Side-chain swaps in a minibinder against a serine/threonine protein kinase

The surface this binder covers is made of neighbouring helices and the loops beside them, with alanines, leucines and tyrosines lying among polar and charged residues. It belongs to a serine/threonine protein kinase, and the sequence here may be just one domain of that protein. All structures and outcomes below come from computation, not from measurements of binding.

Target sequence: MKLSQHFSRQEFACRCGCSQDTVDAELISVLEALHSAFNHQRIIIASGNRCMAHNASTGGVRTSQHLNSKAADIRIDRINPAAVATKLEELYPNQYGIGRYKNWTHIDVRASKARWER

Starting binder, 74 residues: VWKKIKIKKQIIKIKKSYIKTKKKYKKTKILIKKNKGGNKKKSKKLKKKYKLLNIKYNAQKIAYKILVKQYKAA

In silico complex, binder last:
Amino acid sequence: MKLSQHFSRQEFACRCGCSQDTVDAELISVLEALHSAFNHQRIIIASGNRCMAHNASTGGVRTSQHLNSKAADIRIDRINPAAVATKLEELYPNQYGIGRYKNWTHIDVRASKARWER
Amino acid sequence: VWKKIKIKKQIIKIKKSYIKTKKKYKKTKILIKKNKGGNKKKSKKLKKKYKLLNIKYNAQKIAYKILVKQYKAA
């Protein structure tokens, strides 16, 4: 089921197969903005929703925004994850959670600003 | 009923964000006009800010459309 022009509900389903696939509309707004900012390069949702069991198995914290359908771990074809994070900070300098990882970028639409690196 | 109330609160939130983005968009446009014929680096920086604000504005419209569809379905 399409959520927006470039994103479908299935892309955000929990990777464990439990069919948890809800997505916050504010997160879709952020991802569509990012899609436009990188000249419509394909955004890959490496991880969207996580059920409690899957979140624990991947080392996620109990307060993870992935548990609440508010987060995605993303990659963009041919774009360094650090560059993705920098663009998100340019768009949302005082908003959201942005995490810098070696092989992906984490974005969530939490109520307060958060920045971290792993 | 509870779903509709939650979605309506989200619609109000996105409208507030939209209004803020529109105000910044208009202010940046005025600053670009005031810098006409001025410093090239400042002009480039202002035009970049304007482009980013336009991107955010269009994305906020997408979120609004999603929320309206969800509201009608709830």

At the start, the binder's second helix makes most of the contacts, while its first helix supplies a salt bridge from Lys13 to target Glu26. Each variant is made from, and compared with, the best design so far, called the reference. Target residues are marked as such, and all others are the binder's.

Problem: What happens with lysine in place of Ser17, isoleucine in place of Lys34, arginine in place of Lys56 and glutamate in place of Tyr57?

Solution: The modelled interaction gets stronger, and all four swaps enter the reference. Ser17 has no steady contact, whereas the longer, positive Lys17 lies against target Glu26 and forms a salt bridge. Arg56 keeps the lysine's contacts with target Leu91 and Tyr92 and adds a hydrogen bond to target Gln95. Positions 34 and 57 stay off the interface, so 17 and 56 are the likelier contributors.

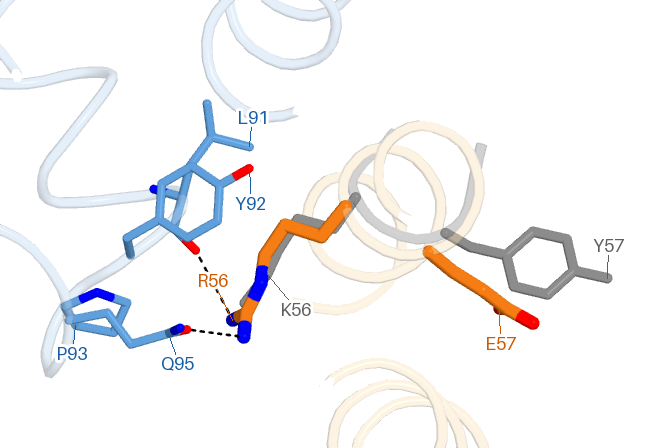
Arginine in place of Lys56 and glutamate in place of Tyr57, with target Leu91, Tyr92 and Gln95; old side chains are gray, new ones orange and target residues blue. Throughout, dashed lines are the polar contacts of just the one model drawn; the text follows the consensus of the predictions, so the two can differ.

Problem: How does the binder fare with valine in place of Arg56 and isoleucine in place of Ala59?

Solution: This pair is predicted to destabilize the complex greatly, and the reference stands. The variant cannot be placed reliably on the target, so its contacts are unknown. Ala59 sits against target Ser29 and Ala33, where a branched side chain may not fit, although the loss of Arg56's hydrogen bonds could also matter.

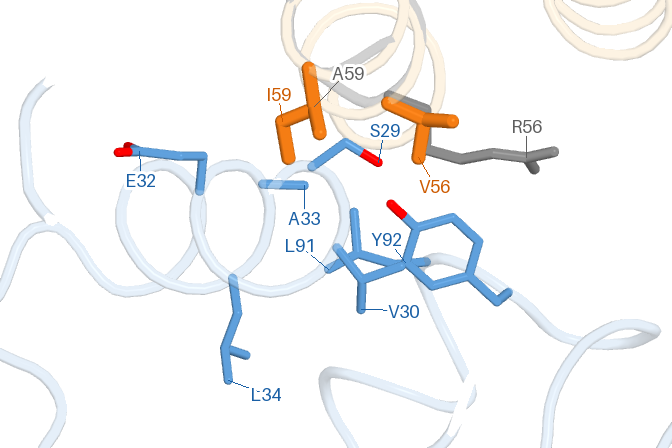
Valine in place of Arg56 and isoleucine in place of Ala59, laid onto the reference pose beside target Ser29, Ala33, Leu91 and Tyr92.

Problem: What about arginine in place of Lys49 with valine in place of Arg56?

Solution: These swaps are expected to help, and both are carried forward. Val56 gives up the hydrogen bonds but still rests against target Leu91 and Tyr92, suitable partners for a nonpolar side chain. Ile55 also reaches target Leu91, while position 49 has no steady contact before or after. Since valine is tolerated here, Ile59 becomes the likelier cause of the previous result.

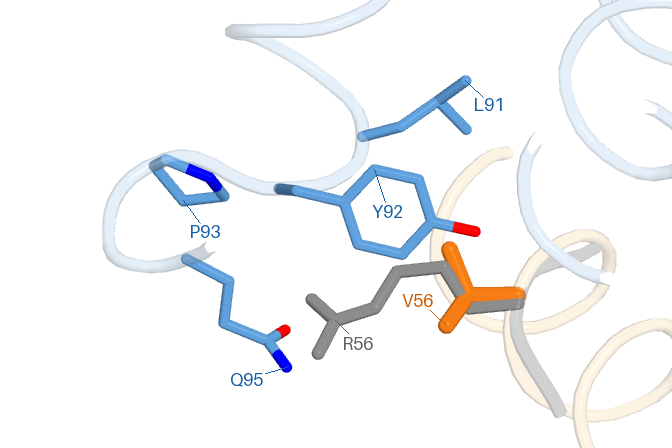
Valine in place of Arg56, with target Leu91, Tyr92 and Gln95.

Problem: What follows from phenylalanine in place of Ile55 and serine in place of Ala63?

Solution: The modelled interaction gets weaker, so neither is kept. Ile55 touches target Ala33, Ala37 and Leu91, while Phe55 meets target Ser36 and Ala37. Ser63, like the alanine, only grazes the surface. Ile62 and Ile66 lose some packing, suggesting that the bulky ring may shift the helix.

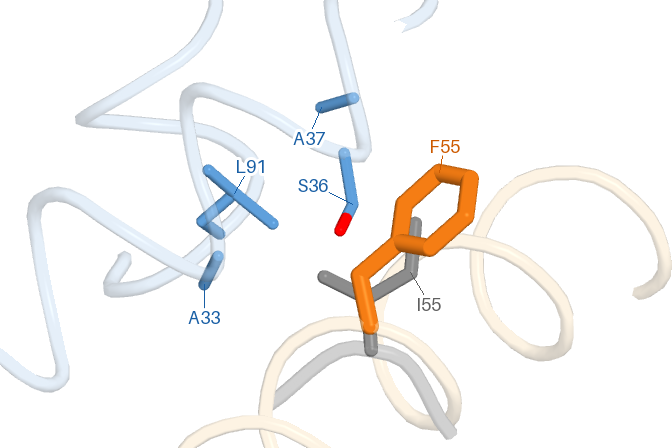
Phenylalanine in place of Ile55, with target Ala33, Ser36, Ala37 and Leu91.

Problem: What is the effect of serine in place of Lys17 and glutamine in place of Ala63?

Solution: Predicted binding is about the same, and the reference stays. Ser17 trades the salt bridge with target Glu26 for a hydrogen bond. Gln63 reaches further than alanine, lying against target Ala25 and Ile28 and hydrogen bonding to the backbone of target Leu3. A gain at one site may offset a loss at the other.

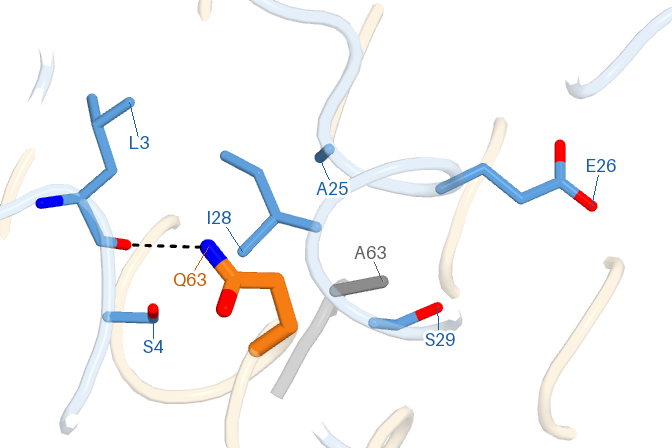
Glutamine in place of Ala63, with target Leu3, Ala25 and Ile28.

Problem: How does a variant with threonine in place of Leu52 and asparagine in place of Gln60 compare?

Solution: It is expected to hurt binding badly and is set aside. Leu52 spans target Glu90 and Leu91, but the shorter threonine reaches only the latter. Asn60 loses a faint contact with target Ser29. Reduced nonpolar coverage is a plausible cause, and both new residues are also poorer helix formers.

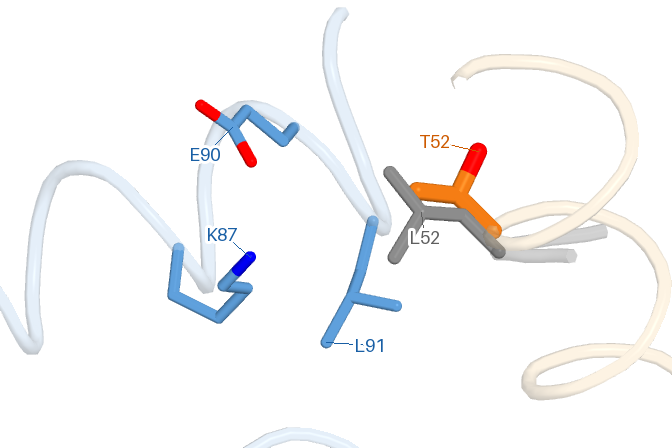
Threonine in place of Leu52, with target Lys87, Glu90 and Leu91.

Problem: What comes of histidine in place of Lys13 and tyrosine in place of Lys48?

Solution: Together they are predicted to stabilize the complex, making this the new reference. Lys48 forms a salt bridge with target Glu90 but sits near the like charge of target Lys87. Tyr48 hydrogen bonds to both and lies against the glutamate, so a neutral ring may suit this mixed-charge patch better. His13 holds target Glu26 by a hydrogen bond instead of a salt bridge, and Lys17 gains hydrogen bonds to target Gln95 and Tyr96.

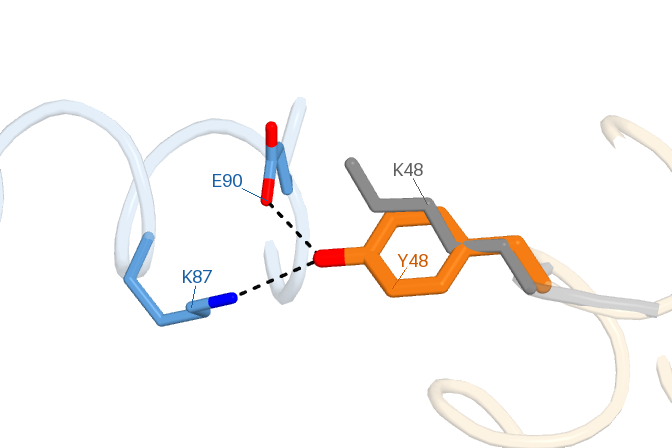
Tyrosine in place of Lys48, with target Lys87 and Glu90.

Problem: What happens with arginine in place of His13 and lysine in place of Tyr48?

Solution: The modelled interaction weakens, and the reference holds. Salt bridges to target Glu26 and Glu90 return, but the tyrosine's hydrogen bonds and packing disappear, and Arg13 lies near the positive target Lys70. The added salt bridges apparently do not cover these costs.

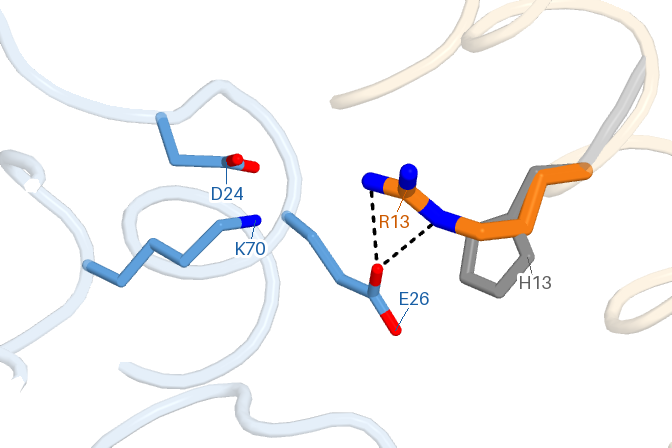
Arginine in place of His13, with target Asp24, Glu26 and Lys70.

Problem: And arginine in place of His13 with glycine in place of Ala59?

Solution: This combination is expected to hurt and is dropped. Arg13 again pairs with target Glu26 while approaching target Lys70. Without alanine's methyl group, Gly59 leaves target Ala33 and only brushes target Ser29. Repulsion, lost packing or glycine's flexibility within a helix could each contribute.

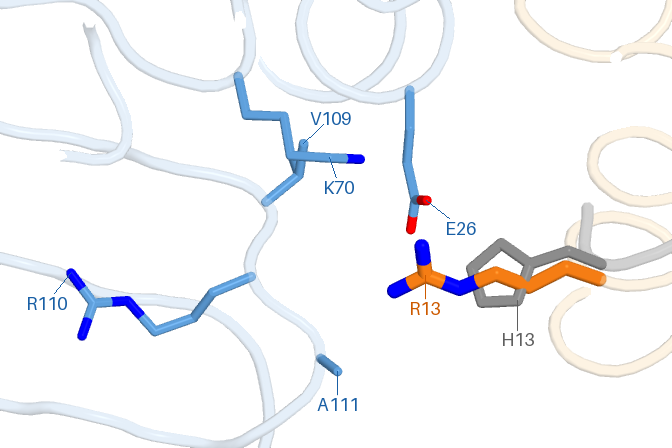
Arginine in place of His13, with target Glu26, Lys70 and Arg110.

Problem: How does the binder respond to serine in place of Lys17 and lysine in place of Tyr48?

Solution: The swaps are predicted to destabilize the complex, so both are left behind. Ser17 keeps none of the lysine's contacts with target Glu26, Gln95 and Tyr96. Lys48 exchanges the tyrosine's contacts for a salt bridge to target Glu90, again close to target Lys87. Either change could account for the decline.

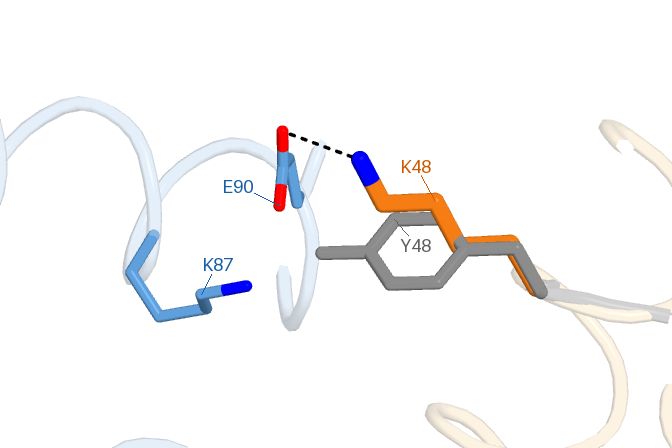
Lysine in place of Tyr48, with target Lys87 and Glu90.

Problem: What do arginine in place of Lys17 and methionine in place of Ala63 do?

Solution: The modelled interaction gets far weaker, and the reference is unchanged. No dependable arrangement of the complex emerges, so contacts cannot explain the result. Lys17 fits among target Glu26, Gln95 and Tyr96, and Ala63 rests on target Ala25; either replacement might disturb that fit.

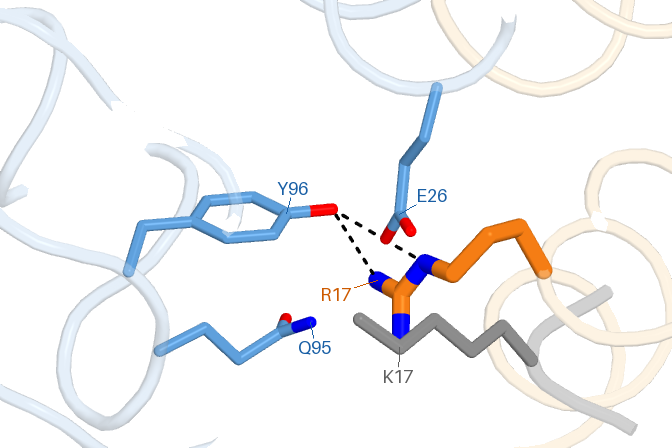
Arginine in place of Lys17, laid onto the reference pose beside target Glu26, Gln95 and Tyr96.

Problem: What results from tryptophan in place of Arg49, leucine in place of Ile55, glutamine in place of Ala59 and tyrosine in place of Gln60?

Solution: The set is expected to hurt and is not adopted. Gln59 gains hydrogen bonds to target Ser29, Tyr92 and Tyr96, and Tyr60 to target Gln95. However, Trp49 loses the bond that Arg49 now makes to the backbone of target Glu90, and Leu55 trades target Ala33 and Ser36 for target Leu91. His13 and Lys17 also lose contacts, so the larger central residues may make their bonds at the first helix's expense.

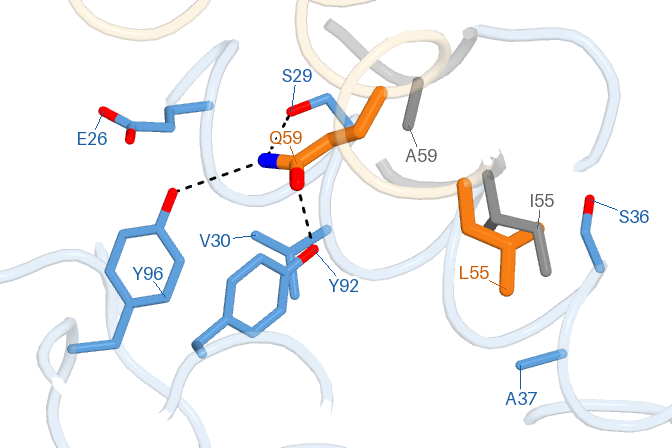
Glutamine in place of Ala59 and leucine in place of Ile55, with target Ser29, Ala37, Tyr92 and Tyr96.

Problem: What about glutamine in place of Lys6 and leucine in place of Ile66?

Solution: The modelled interaction is essentially unchanged, and the reference remains. Position 6 has no steady contact either way. Leu66 keeps target Leu3 and Ala25 but loses target Ile28, suggesting that this nonpolar patch accepts either shape.

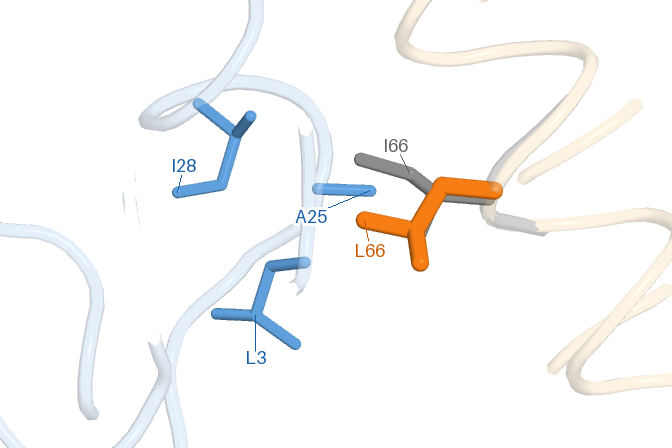
Leucine in place of Ile66, with target Leu3, Ala25 and Ile28.

Problem: How do valine in place of Ile14 and alanine in place of Leu67 affect the complex?

Solution: They are predicted to destabilize it, and neither is retained. Val14 settles against target Ala25 and Glu26, where Ile14 only skims the glutamate. Ala67 scarcely reaches target Ala25, which Leu67 covers, and Ala63 loses its packing there too. Trimming both side chains may change how the helices sit.

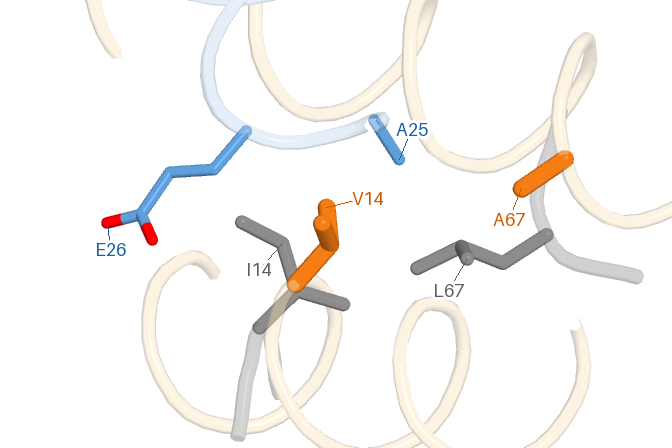
Valine in place of Ile14 and alanine in place of Leu67, with target Ala25 and Glu26.

Problem: What is the effect of leucine in place of Ile55 and isoleucine in place of Val56?

Solution: The modelled interaction gets weaker, leaving the reference as it is. Ile56 touches target Leu91 and Tyr92 just as valine does, but Leu55 loses target Ala33, and Lys17 loses its bond to target Gln95. Every replacement for Ile55 gives up target Ala33, which hints that isoleucine's shape matters, though none is tested alone.

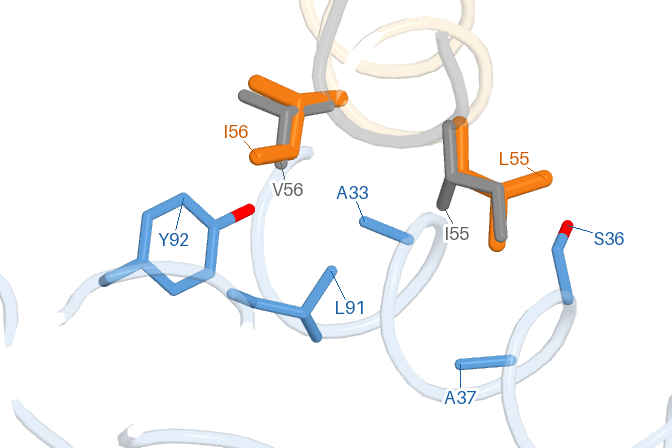
Leucine in place of Ile55 and isoleucine in place of Val56, with target Ala33, Ala37, Leu91 and Tyr92.

Problem: What happens with lysine in place of Tyr48 and lysine in place of Ala63?

Solution: The pair is expected to hurt severely and is discarded. The binder finds no reliable position, so there are no new contacts to read. Other variants that restore Lys48 suffer less, which points toward Lys63. A charge may be hard to accommodate beside target Ala25, even though neutral glutamine appears tolerable there.

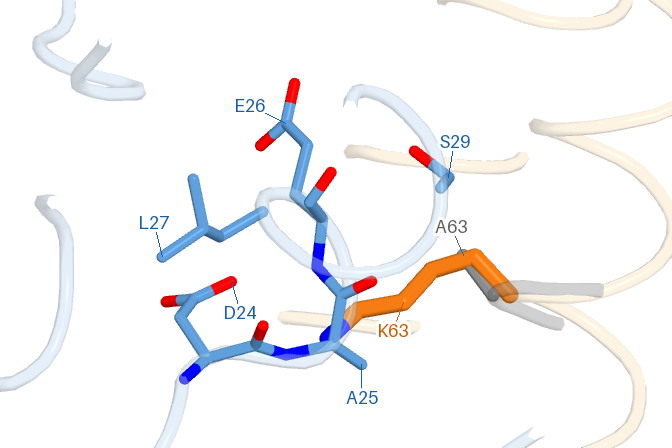
Lysine in place of Ala63, laid onto the reference pose beside target Ala25, Glu26 and Ser29.

The best design overall is the variant that introduces His13 and Tyr48, and it also carries Lys17, Ile34, Arg49, Val56 and Glu57. Its modelled interaction is far stronger than the starting binder's, and its interface is predicted with confidence.

Final binder: VWKKIKIKKQIIHIKKKYIKTKKKYKKTKILIKINKGGNKKKSKKLKYRYKLLNIVENAQKIAYKILVKQYKAA

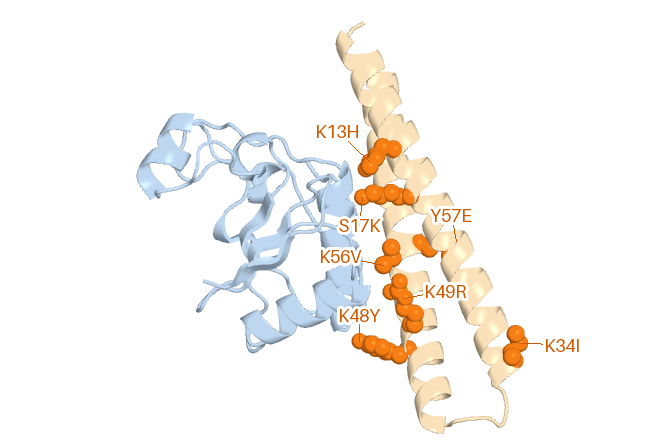
The whole final complex, with the target pale blue, the binder pale orange and side chains that differ from the start as orange spheres.

The predictions favor a nonpolar stripe along the binder's second helix. Leu52 and Val56 cover target Leu91, Ile55 meets target Ala33, Ser36 and Ala37, and the small Ala59 fits against target Ser29 and Ala33. Ile62 lies on target Glu32, while Ala63, Ile66 and Leu67 gather around target Ala25. At the edges they favor hydrogen-bonding side chains: His13 and Lys17 at target Glu26, Tyr48 between target Lys87 and Glu90, and Arg49 at the backbone of target Glu90.

Because the swaps come in groups, the cautions are inferences. The predictions lean against shortening Leu52 or Leu67, reshaping Ile55, making Ala59 larger or smaller, putting lysine or methionine at 63, and placing positive charges at 13 or 48, where the target has lysines of its own nearby.